# A helical minibinder for a SiaC family protein

The target, a bacterial SiaC family regulatory phosphoprotein domain-containing protein: MIMQQVEIEATYRSPHVIFNLEDNKFSFEGNSILVNVDEFYDPLLNWMDEYVKRKSKGEVEIVFDIEYTNLASAKRLVFFLYRLKELQDKGVAVKVYWRYYSNDSDAYEMGQDFAQMLELPIQFLQYEKLKKREIWSD

The starting binder, 90 residues long: NPADEGLPPAEKRENLRQRMVGFEARLLAALVVIKGNLAAAIKEYKEAEGDGEKQKAAKLMIIITTILIRIFRRRLRQVRQEMAELARQQ

A model of the two together, with the target as the first chain:
Amino acid sequence: MIMQQVEIEATYRSPHVIFNLEDNKFSFEGNSILVNVDEFYDPLLNWMDEYVKRKSKGEVEIVFDIEYTNLASAKRLVFFLYRLKELQDKGVAVKVYWRYYSNDSDAYEMGQDFAQMLELPIQFLQYEKLKKREIWSD
Amino acid sequence: NPADEGLPPAEKRENLRQRMVGFEARLLAALVVIKGNLAAAIKEYKEAEGDGEKQKAAKLMIIITTILIRIFRRRLRQVRQEMAELARQQ
Repeated sequence: MIMQQVEIEATYRSPHVIFNLEDNKFSFEGNSILVNVDEFYDPLLNWMDEYVKRKSKGEVEIVFDIEYTNLASAKRLVFFLYRLKELQDKGVAVKVYWRYYSNDSDAYEMGQDFAQMLELPIQFLQYEKLKKREIWSD
Repeated sequence: NPADEGLPPAEKRENLRQRMVGFEARLLAALVVIKGNLAAAIKEYKEAEGDGEKQKAAKLMIIITTILIRIFRRRLRQVRQEMAELARQQ
């Protein structure tokens, strides 16, 4: 009935996650090198399924800023990004930003693979190590 | 690597090279499995003609396995480059 907003604190192995329903600004930041990927991602995927059902117009912004991603996490991220593609196919303006360090070609290339294979427009935002800014200013 | 402590530089290089060969072999083996999964997903996609839900699921598996192949190929390329660089340090 009423969806709850999501905020999950980062750990060494899992990202900081924000799904803010007041402004439709979502983010993943940090690392995703989890052993229990299903326990972390399944609730987020289920949440996103409900969001996709309810969101019929307007826009959503999402920022990915993940430094280290293991293979199991990459698979779960593809599932999550596919839900964003479903939103786009419904006519929602989906704005996807992929932040990466200037010398992290693996992160850049993974984002490019996601964009190409899912046909999901992603804006790539390179940053220098000493100039990283907060994803959301609040 | 702790097992290499105290060894001459040439032995450390050879032990590292052998570990890299092991990593390469595991990547190649994983690629064989993932490519098989891709072929199976493509077959399922073709056989699901007329069944929208099955076809959608198979298409997603094609996307996932294709991305994984690209990731593994990049890592394989990196390991091979590192082995070639290690060989030049003699």

The site lies mostly on the target's helices. Leu71, Val78, Phe79, Tyr82, Phe114, Met117 and Leu118 form a largely nonpolar surface, beside an acidic patch of Asp106, Glu109 and Asp113. The target's C-terminal tail carries Ile135 and Trp136. The starting binder uses its second helix, laying Leu60, Ile63, Ile64, Ile67 and Leu68 on the nonpolar surface and pointing Arg70 and Arg74 at the acids.

All structures and effects here are computed, not measured, with each outcome resting on how a structure prediction rates the interface. Each step makes one or more swaps in the working design, the best binder up to that point, and is compared with it. Swapped residues are always the binder's.

## The acidic patch and the nonpolar surface

Q: What happens when Arg74 to Lys is combined with Arg77 to Ala?

A: The pair is predicted to be deleterious and is dropped. Binder Arg74 forms salt bridges with target Glu109 and Asp113, while Arg77 only grazes that glutamate. The variant cannot be placed reliably. Lysine keeps the charge but may lack the reach and hydrogen bonding of arginine, though the two swaps cannot be separated.

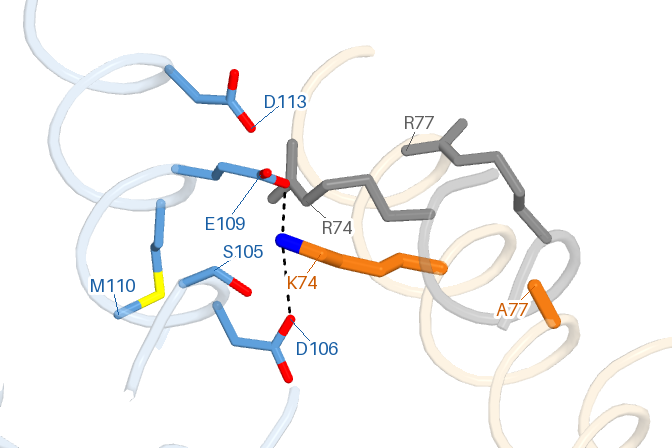
Arg74 to Lys and Arg77 to Ala near target Asp106, Glu109 and Asp113, with old side chains gray, new ones orange and target residues blue. These views use one predicted model apiece and draw its polar contacts as dashes; some don't hold up in repeat predictions, and the text doesn't count them.

Q: How does Ile64 to Ala fare?

A: The calculation favors it, and Ala64 enters the working design. The isoleucine touches target Val78 and Phe79, whereas alanine reaches only Val78. The binder shifts, bringing its Ile67 against target Asp113 and its Leu68 against target Ala74. A smaller side chain may let the helix settle more comfortably.

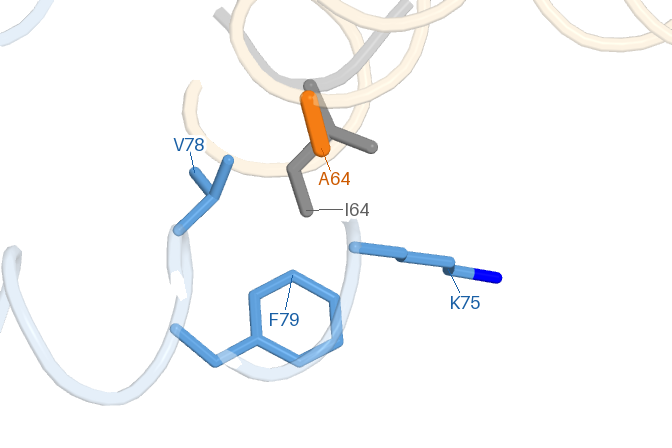
Ile64 to Ala beside target Lys75, Val78 and Phe79.

Q: What about Arg26 to His with Leu68 to Tyr?

A: This step is disfavored. Binder position 26 has no steady contact in either form. Leu68 rests on target Ala74 and Lys75; tyrosine instead touches target Leu71 and Ala74 and hydrogen bonds to the Leu71 backbone. Meanwhile, binder Arg74 loses a salt bridge to target Asp106, and binder Arg75 a hydrogen bond to the backbone of target Thr69. Fitting the ring may disturb these neighbors.

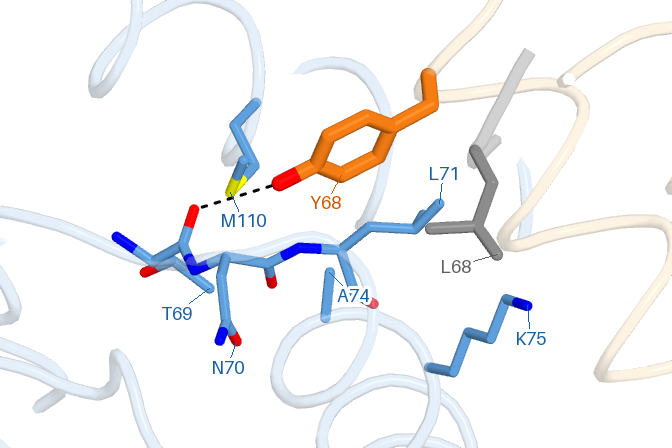
Leu68 to Tyr among target Leu71, Ala74 and Lys75.

Q: What is the effect of Arg74 to Val?

A: It is predicted to be strongly deleterious. In the working design, this arginine pairs with target Asp106 and Asp113 and lies against Glu109. No dependable pose emerges with valine, which is short, uncharged and presumably unable to serve these acids.

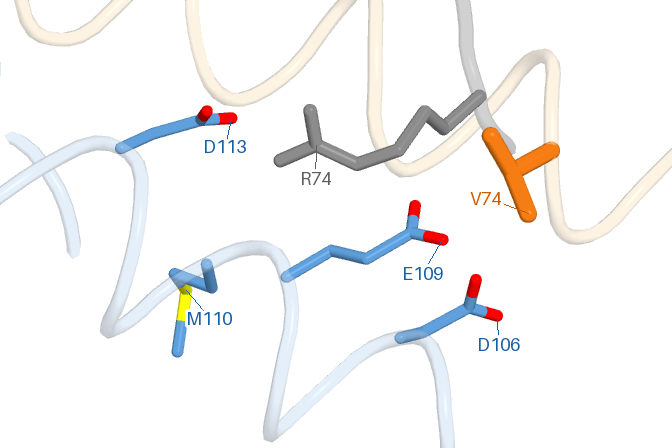
Arg74 to Val facing target Asp106, Glu109 and Asp113.

Q: What follows from Ile67 to Tyr plus Val79 to Ile?

A: The calculation strongly disfavors them. Binder Ile67 nestles among target Val78, Asp113, Phe114 and Met117, and binder Val79 touches target Trp136. The variant's placement is uncertain. Tyrosine may be too large for so enclosed a spot, but neither swap is tested alone.

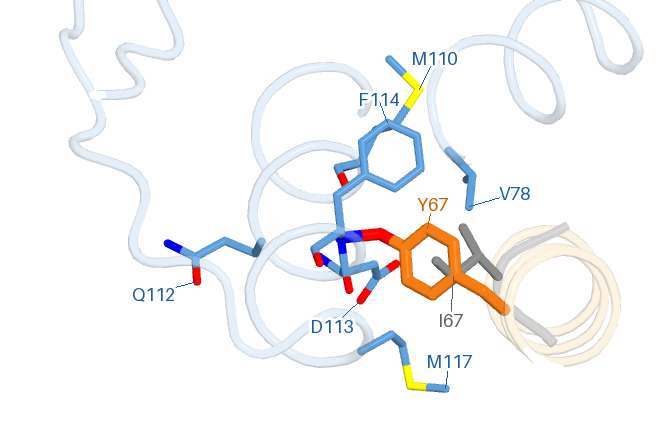
Ile67 to Tyr among target Val78, Asp113, Phe114 and Met117.

Q: How is Leu68 to Arg received?

A: It is heavily disfavored. The leucine lies on target Ala74 and Lys75, and the arginine variant yields no trustworthy pose. A long, positive side chain is plausibly a poor match for a small nonpolar spot next to a lysine.

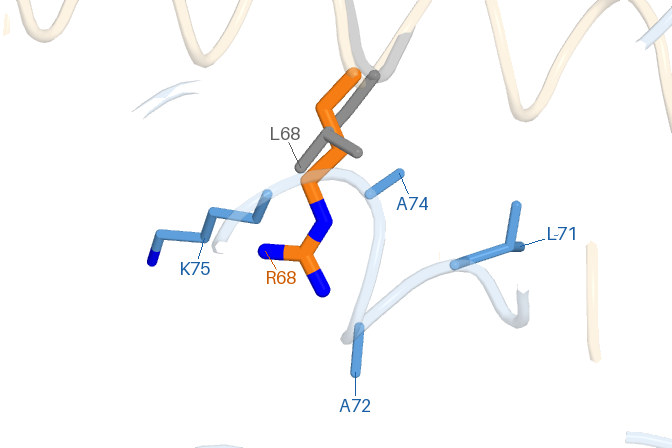
Leu68 to Arg near target Leu71, Ala74 and Lys75, with the variant laid onto the earlier design's pose.

Q: What do Leu16 to Val and Arg74 to Met do together?

A: A large deleterious effect is predicted. Binder Leu16 only brushes target Trp136, whereas Arg74 engages the acidic patch, and the new contacts cannot be read with confidence. Methionine offers length without charge, so, as with valine at 74, missing salt bridges are the likely cause.

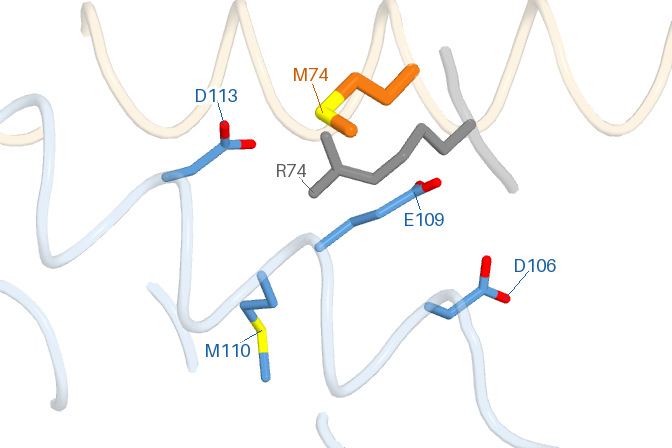
Arg74 to Met facing target Asp106, Glu109 and Asp113.

## The target's tail and the polar contacts

Q: What comes of Thr65 to Asn with Glu82 to Asp?

A: The pair is predicted to be strongly beneficial, and both swaps join the working design. Binder position 65 has no lasting contact before or after, and position 82 touches target Trp136 either way. Binder Arg75 gains packing and a hydrogen bond with target Tyr68, while binder Ile67 leaves target Asp113 and binder Arg74 loses its bridge to target Asp106. These mixed changes do not explain so large a gain.

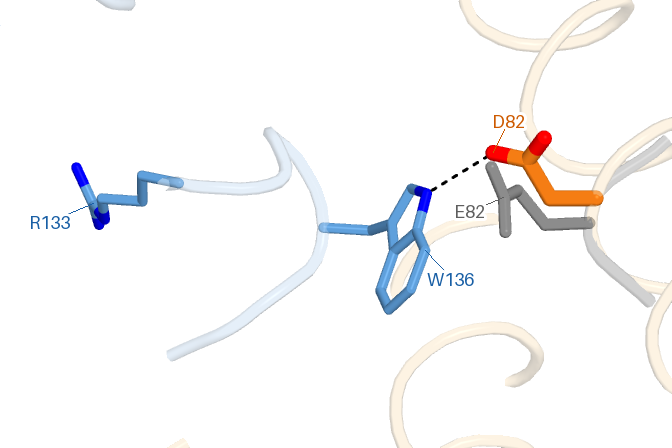
Glu82 to Asp beside target Arg133 and Trp136.

Q: How does Arg70 to Val compare?

A: It is strongly disfavored by the calculation. Binder Arg70 forms a salt bridge with target Asp113, hydrogen bonds to Gln116 and leans on Met117. Valine can supply neither polar interaction, which may be why the variant finds no convincing pose.

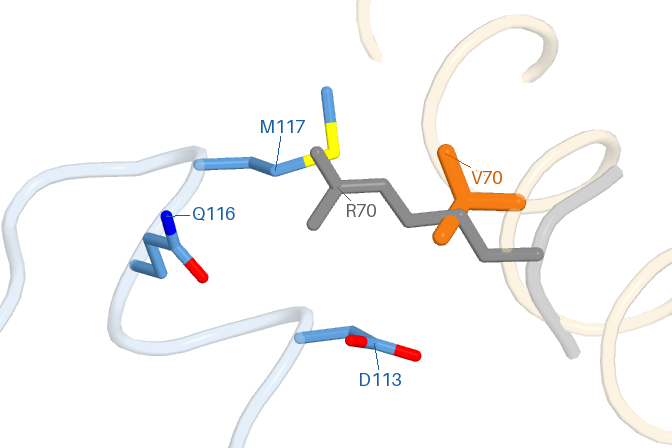
Arg70 to Val near target Asp113, Gln116 and Met117.

Q: And Leu16 to Tyr?

A: The prediction is strongly deleterious. Leucine's faint contact with target Trp136 gives way to no steady contact. Binder Met20 and Phe23 also leave that tryptophan, and binder Ile67 leaves target Val78, although other contacts appear, including a bridge from binder Arg74 to target Glu109. The cost seems indirect, perhaps a change in how the binder sits.

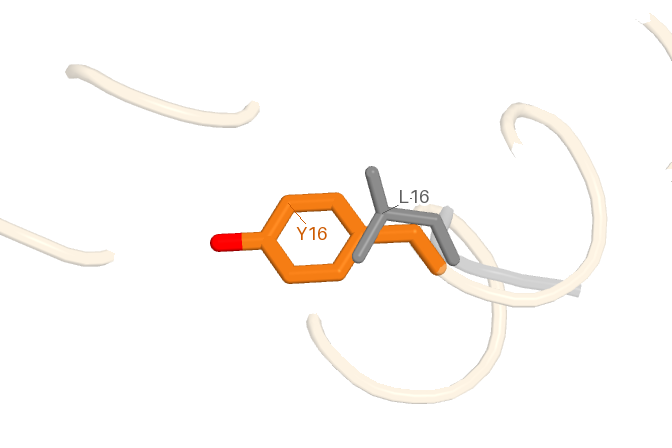
Leu16 to Tyr, with the old binder laid onto the new pose and no target residue close enough to draw.

Q: What does Arg75 to Pro do?

A: The calculation disfavors it by a wide margin. Binder Arg75 hydrogen bonds to target Tyr68 and Thr69 and pairs with Asp106. The variant has no reliable pose. Proline lacks a backbone amide hydrogen and tends to kink helices, so the harm may lie in the backbone as much as in lost contacts.

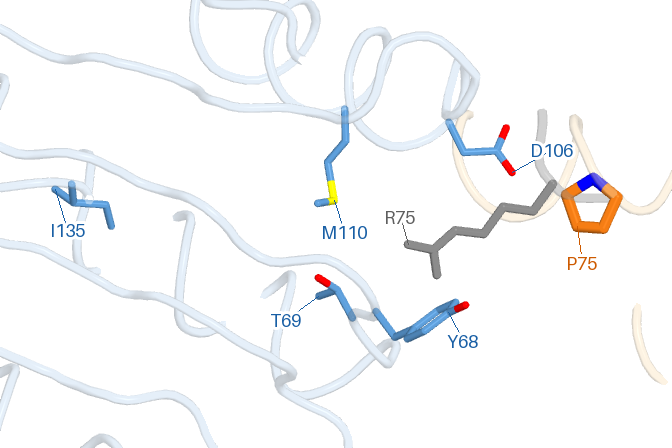
Arg75 to Pro near target Tyr68, Thr69 and Asp106.

Q: What results from Phe23 to Asn, Leu60 to Tyr and Arg70 to Tyr?

A: Together they are predicted to be highly deleterious. Binder Phe23 touches target Tyr68, Ile135 and Trp136, binder Leu60 meets target Phe79 and Tyr82, and binder Arg70 pairs with target Asp113. Where the replacements sit is unclear. Given the valine result at 70, losing that arginine could be enough.

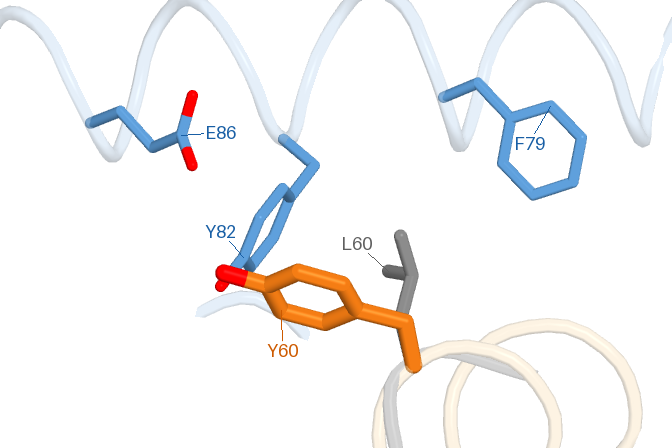
Leu60 to Tyr near target Phe79, Tyr82 and Glu86, with the variant laid onto the earlier design's pose.

Q: Where does Arg70 to Met land?

A: It is strongly disfavored. Methionine still lies against target Asp113 and Met117, but the salt bridge and the hydrogen bond to target Gln116 disappear. More distant contacts with target Trp136 and Tyr68 also lapse. Since local packing survives, the result suggests that position 70 needs arginine's charged tip.

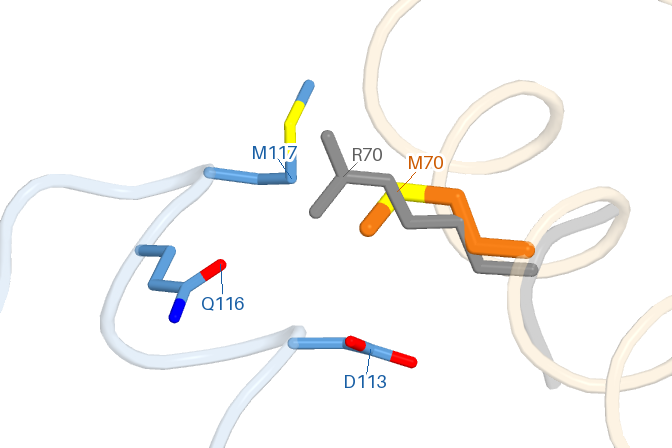
Arg70 to Met against target Asp113, Gln116 and Met117.

## The two ends of the interface

Q: How do Arg19 to Asn, Leu60 to Ala and Met61 to Ser fare?

A: The trio is predicted to be strongly deleterious. Binder Ala60 keeps target Tyr82, but neither it nor Ser61 reaches target Phe79 as the old residues do. Binder position 19 gives up a light touch on the target's tail, and contacts with target Trp136 and Tyr68 fall away elsewhere. Uncovering the Phe79 ring is a plausible cost, though no swap is isolated.

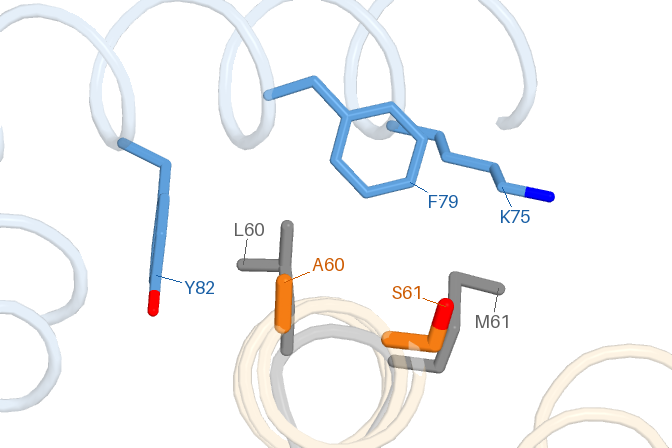
Leu60 to Ala and Met61 to Ser beside target Lys75, Phe79 and Tyr82.

Q: What happens with Lys56 to Glu and Arg75 to Val?

A: The calculation heavily disfavors this step. Binder Lys56 pairs with target Glu86, and binder Arg75 engages target Tyr68, Thr69 and Asp106. The variant is not placed with confidence. Glutamate may repel Glu86, and valine is a weak helix former with no polar tip, so either could contribute.

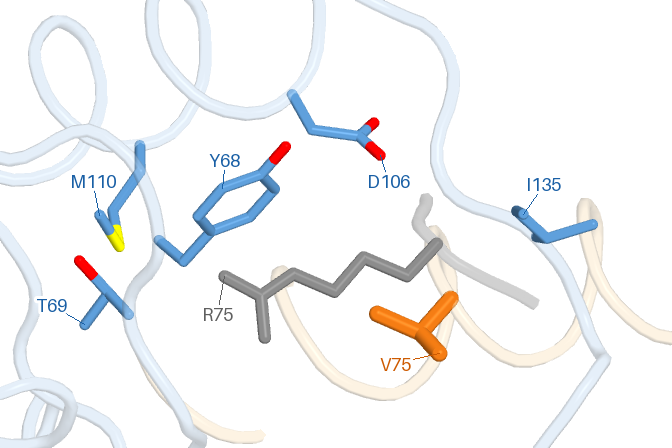
Arg75 to Val near target Tyr68, Thr69 and Asp106.

Q: What about Asn1 to His with Val79 to Glu?

A: The predicted effect is large and deleterious. Binder Asn1 skims target Ser137 and Asp138, while histidine holds no steady contact, and neither does binder position 79 before or after. Elsewhere, contacts with target Trp136 and Val78 are lost in the same rearrangement seen with Leu16 to Tyr. The swapped residues' own contacts do not explain the result.

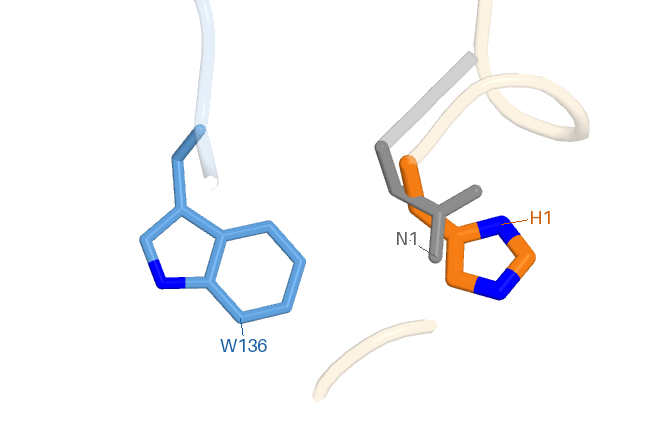
Asn1 to His with target Trp136, the old binder laid onto the new pose.

Q: What is the effect of Asn1 to Asp plus Phe23 to His?

A: It is predicted to be about neutral, and the working design stays unchanged. Neither new residue holds a steady contact, so Phe23's packing on target Tyr68, Ile135 and Trp136 is gone. Binder Met20 and Asp82 also leave Trp136, and binder Arg75 loses its hydrogen bond to Tyr68. These contacts may be dispensable, which cautions against blaming earlier results on their loss alone.

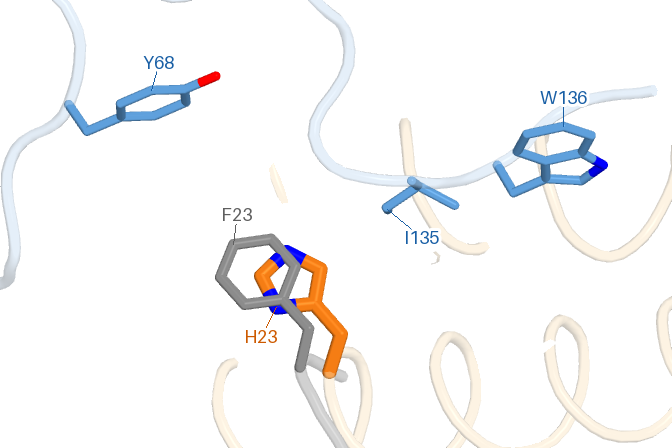
Phe23 to His near target Tyr68, Ile135 and Trp136.

Q: What comes of Leu16 to Lys, Phe72 to Ala and Arg75 to Asn?

A: The calculation favors the set, and all three enter the working design. Binder Lys16 lies against target Trp136, and binder Ala72 keeps phenylalanine's contact with target Leu71. Asn75 trades arginine's polar network for packing on target Ile135. Binder Ile63, Ile67 and Ile71 gain contact with target Leu118, Asp113 and Leu71 respectively, while binder Ile34 leaves that last leucine. Less bulk may let the second helix seat better, but no single swap can take the credit.

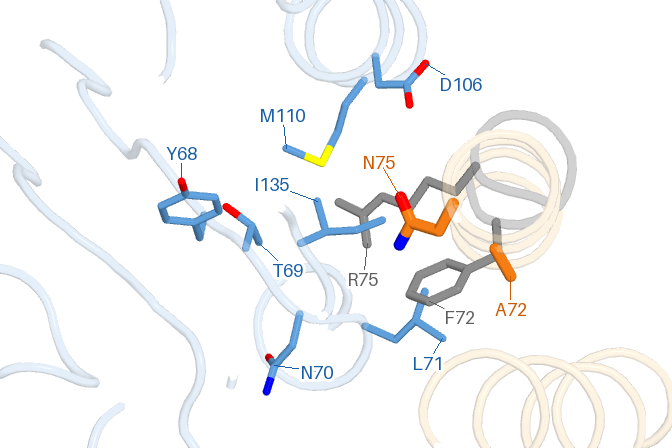
Arg75 to Asn and Phe72 to Ala near target Tyr68, Leu71, Asp106 and Ile135.

## The interface as a whole

The best design of the series: NPADEGLPPAEKRENKRQRMVGFEARLLAALVVIKGNLAAAIKEYKEAEGDGEKQKAAKLMIIANTILIRIARRNLRQVRQDMAELARQQ

It carries Leu16 to Lys, Ile64 to Ala, Thr65 to Asn, Phe72 to Ala, Arg75 to Asn and Glu82 to Asp. The calculation strongly favors it over the start and models its interface with confidence.

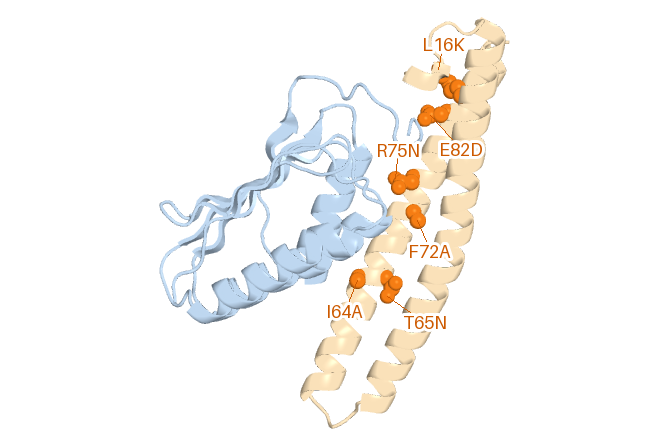
The final complex, with the target pale blue, the binder pale orange and side chains that differ from the start as orange spheres.

The predictions favor a helix with a nonpolar face and arginines at binder positions 70 and 74, facing the target's acidic patch. Every variant replacing either arginine is disfavored. Along the nonpolar face, they favor binder Leu60 and Met61 over target Phe79, binder Ile67 among target Val78, Phe114 and Met117, and binder Leu68 by target Ala74. At binder position 64, small alanine is preferred to isoleucine.

Binder Lys16, Asn65, Ala72, Asn75 and Asp82 are supported only in their combinations, and contacts with the target's tail are an uneven guide to the outcome. The predictions argue against tyrosine at binder position 16, arginine at 68 and proline at 75. On the weaker evidence of combined swaps, they also discourage tyrosine at 67 or 68, trimming both 60 and 61, and glutamate at 56 or 79.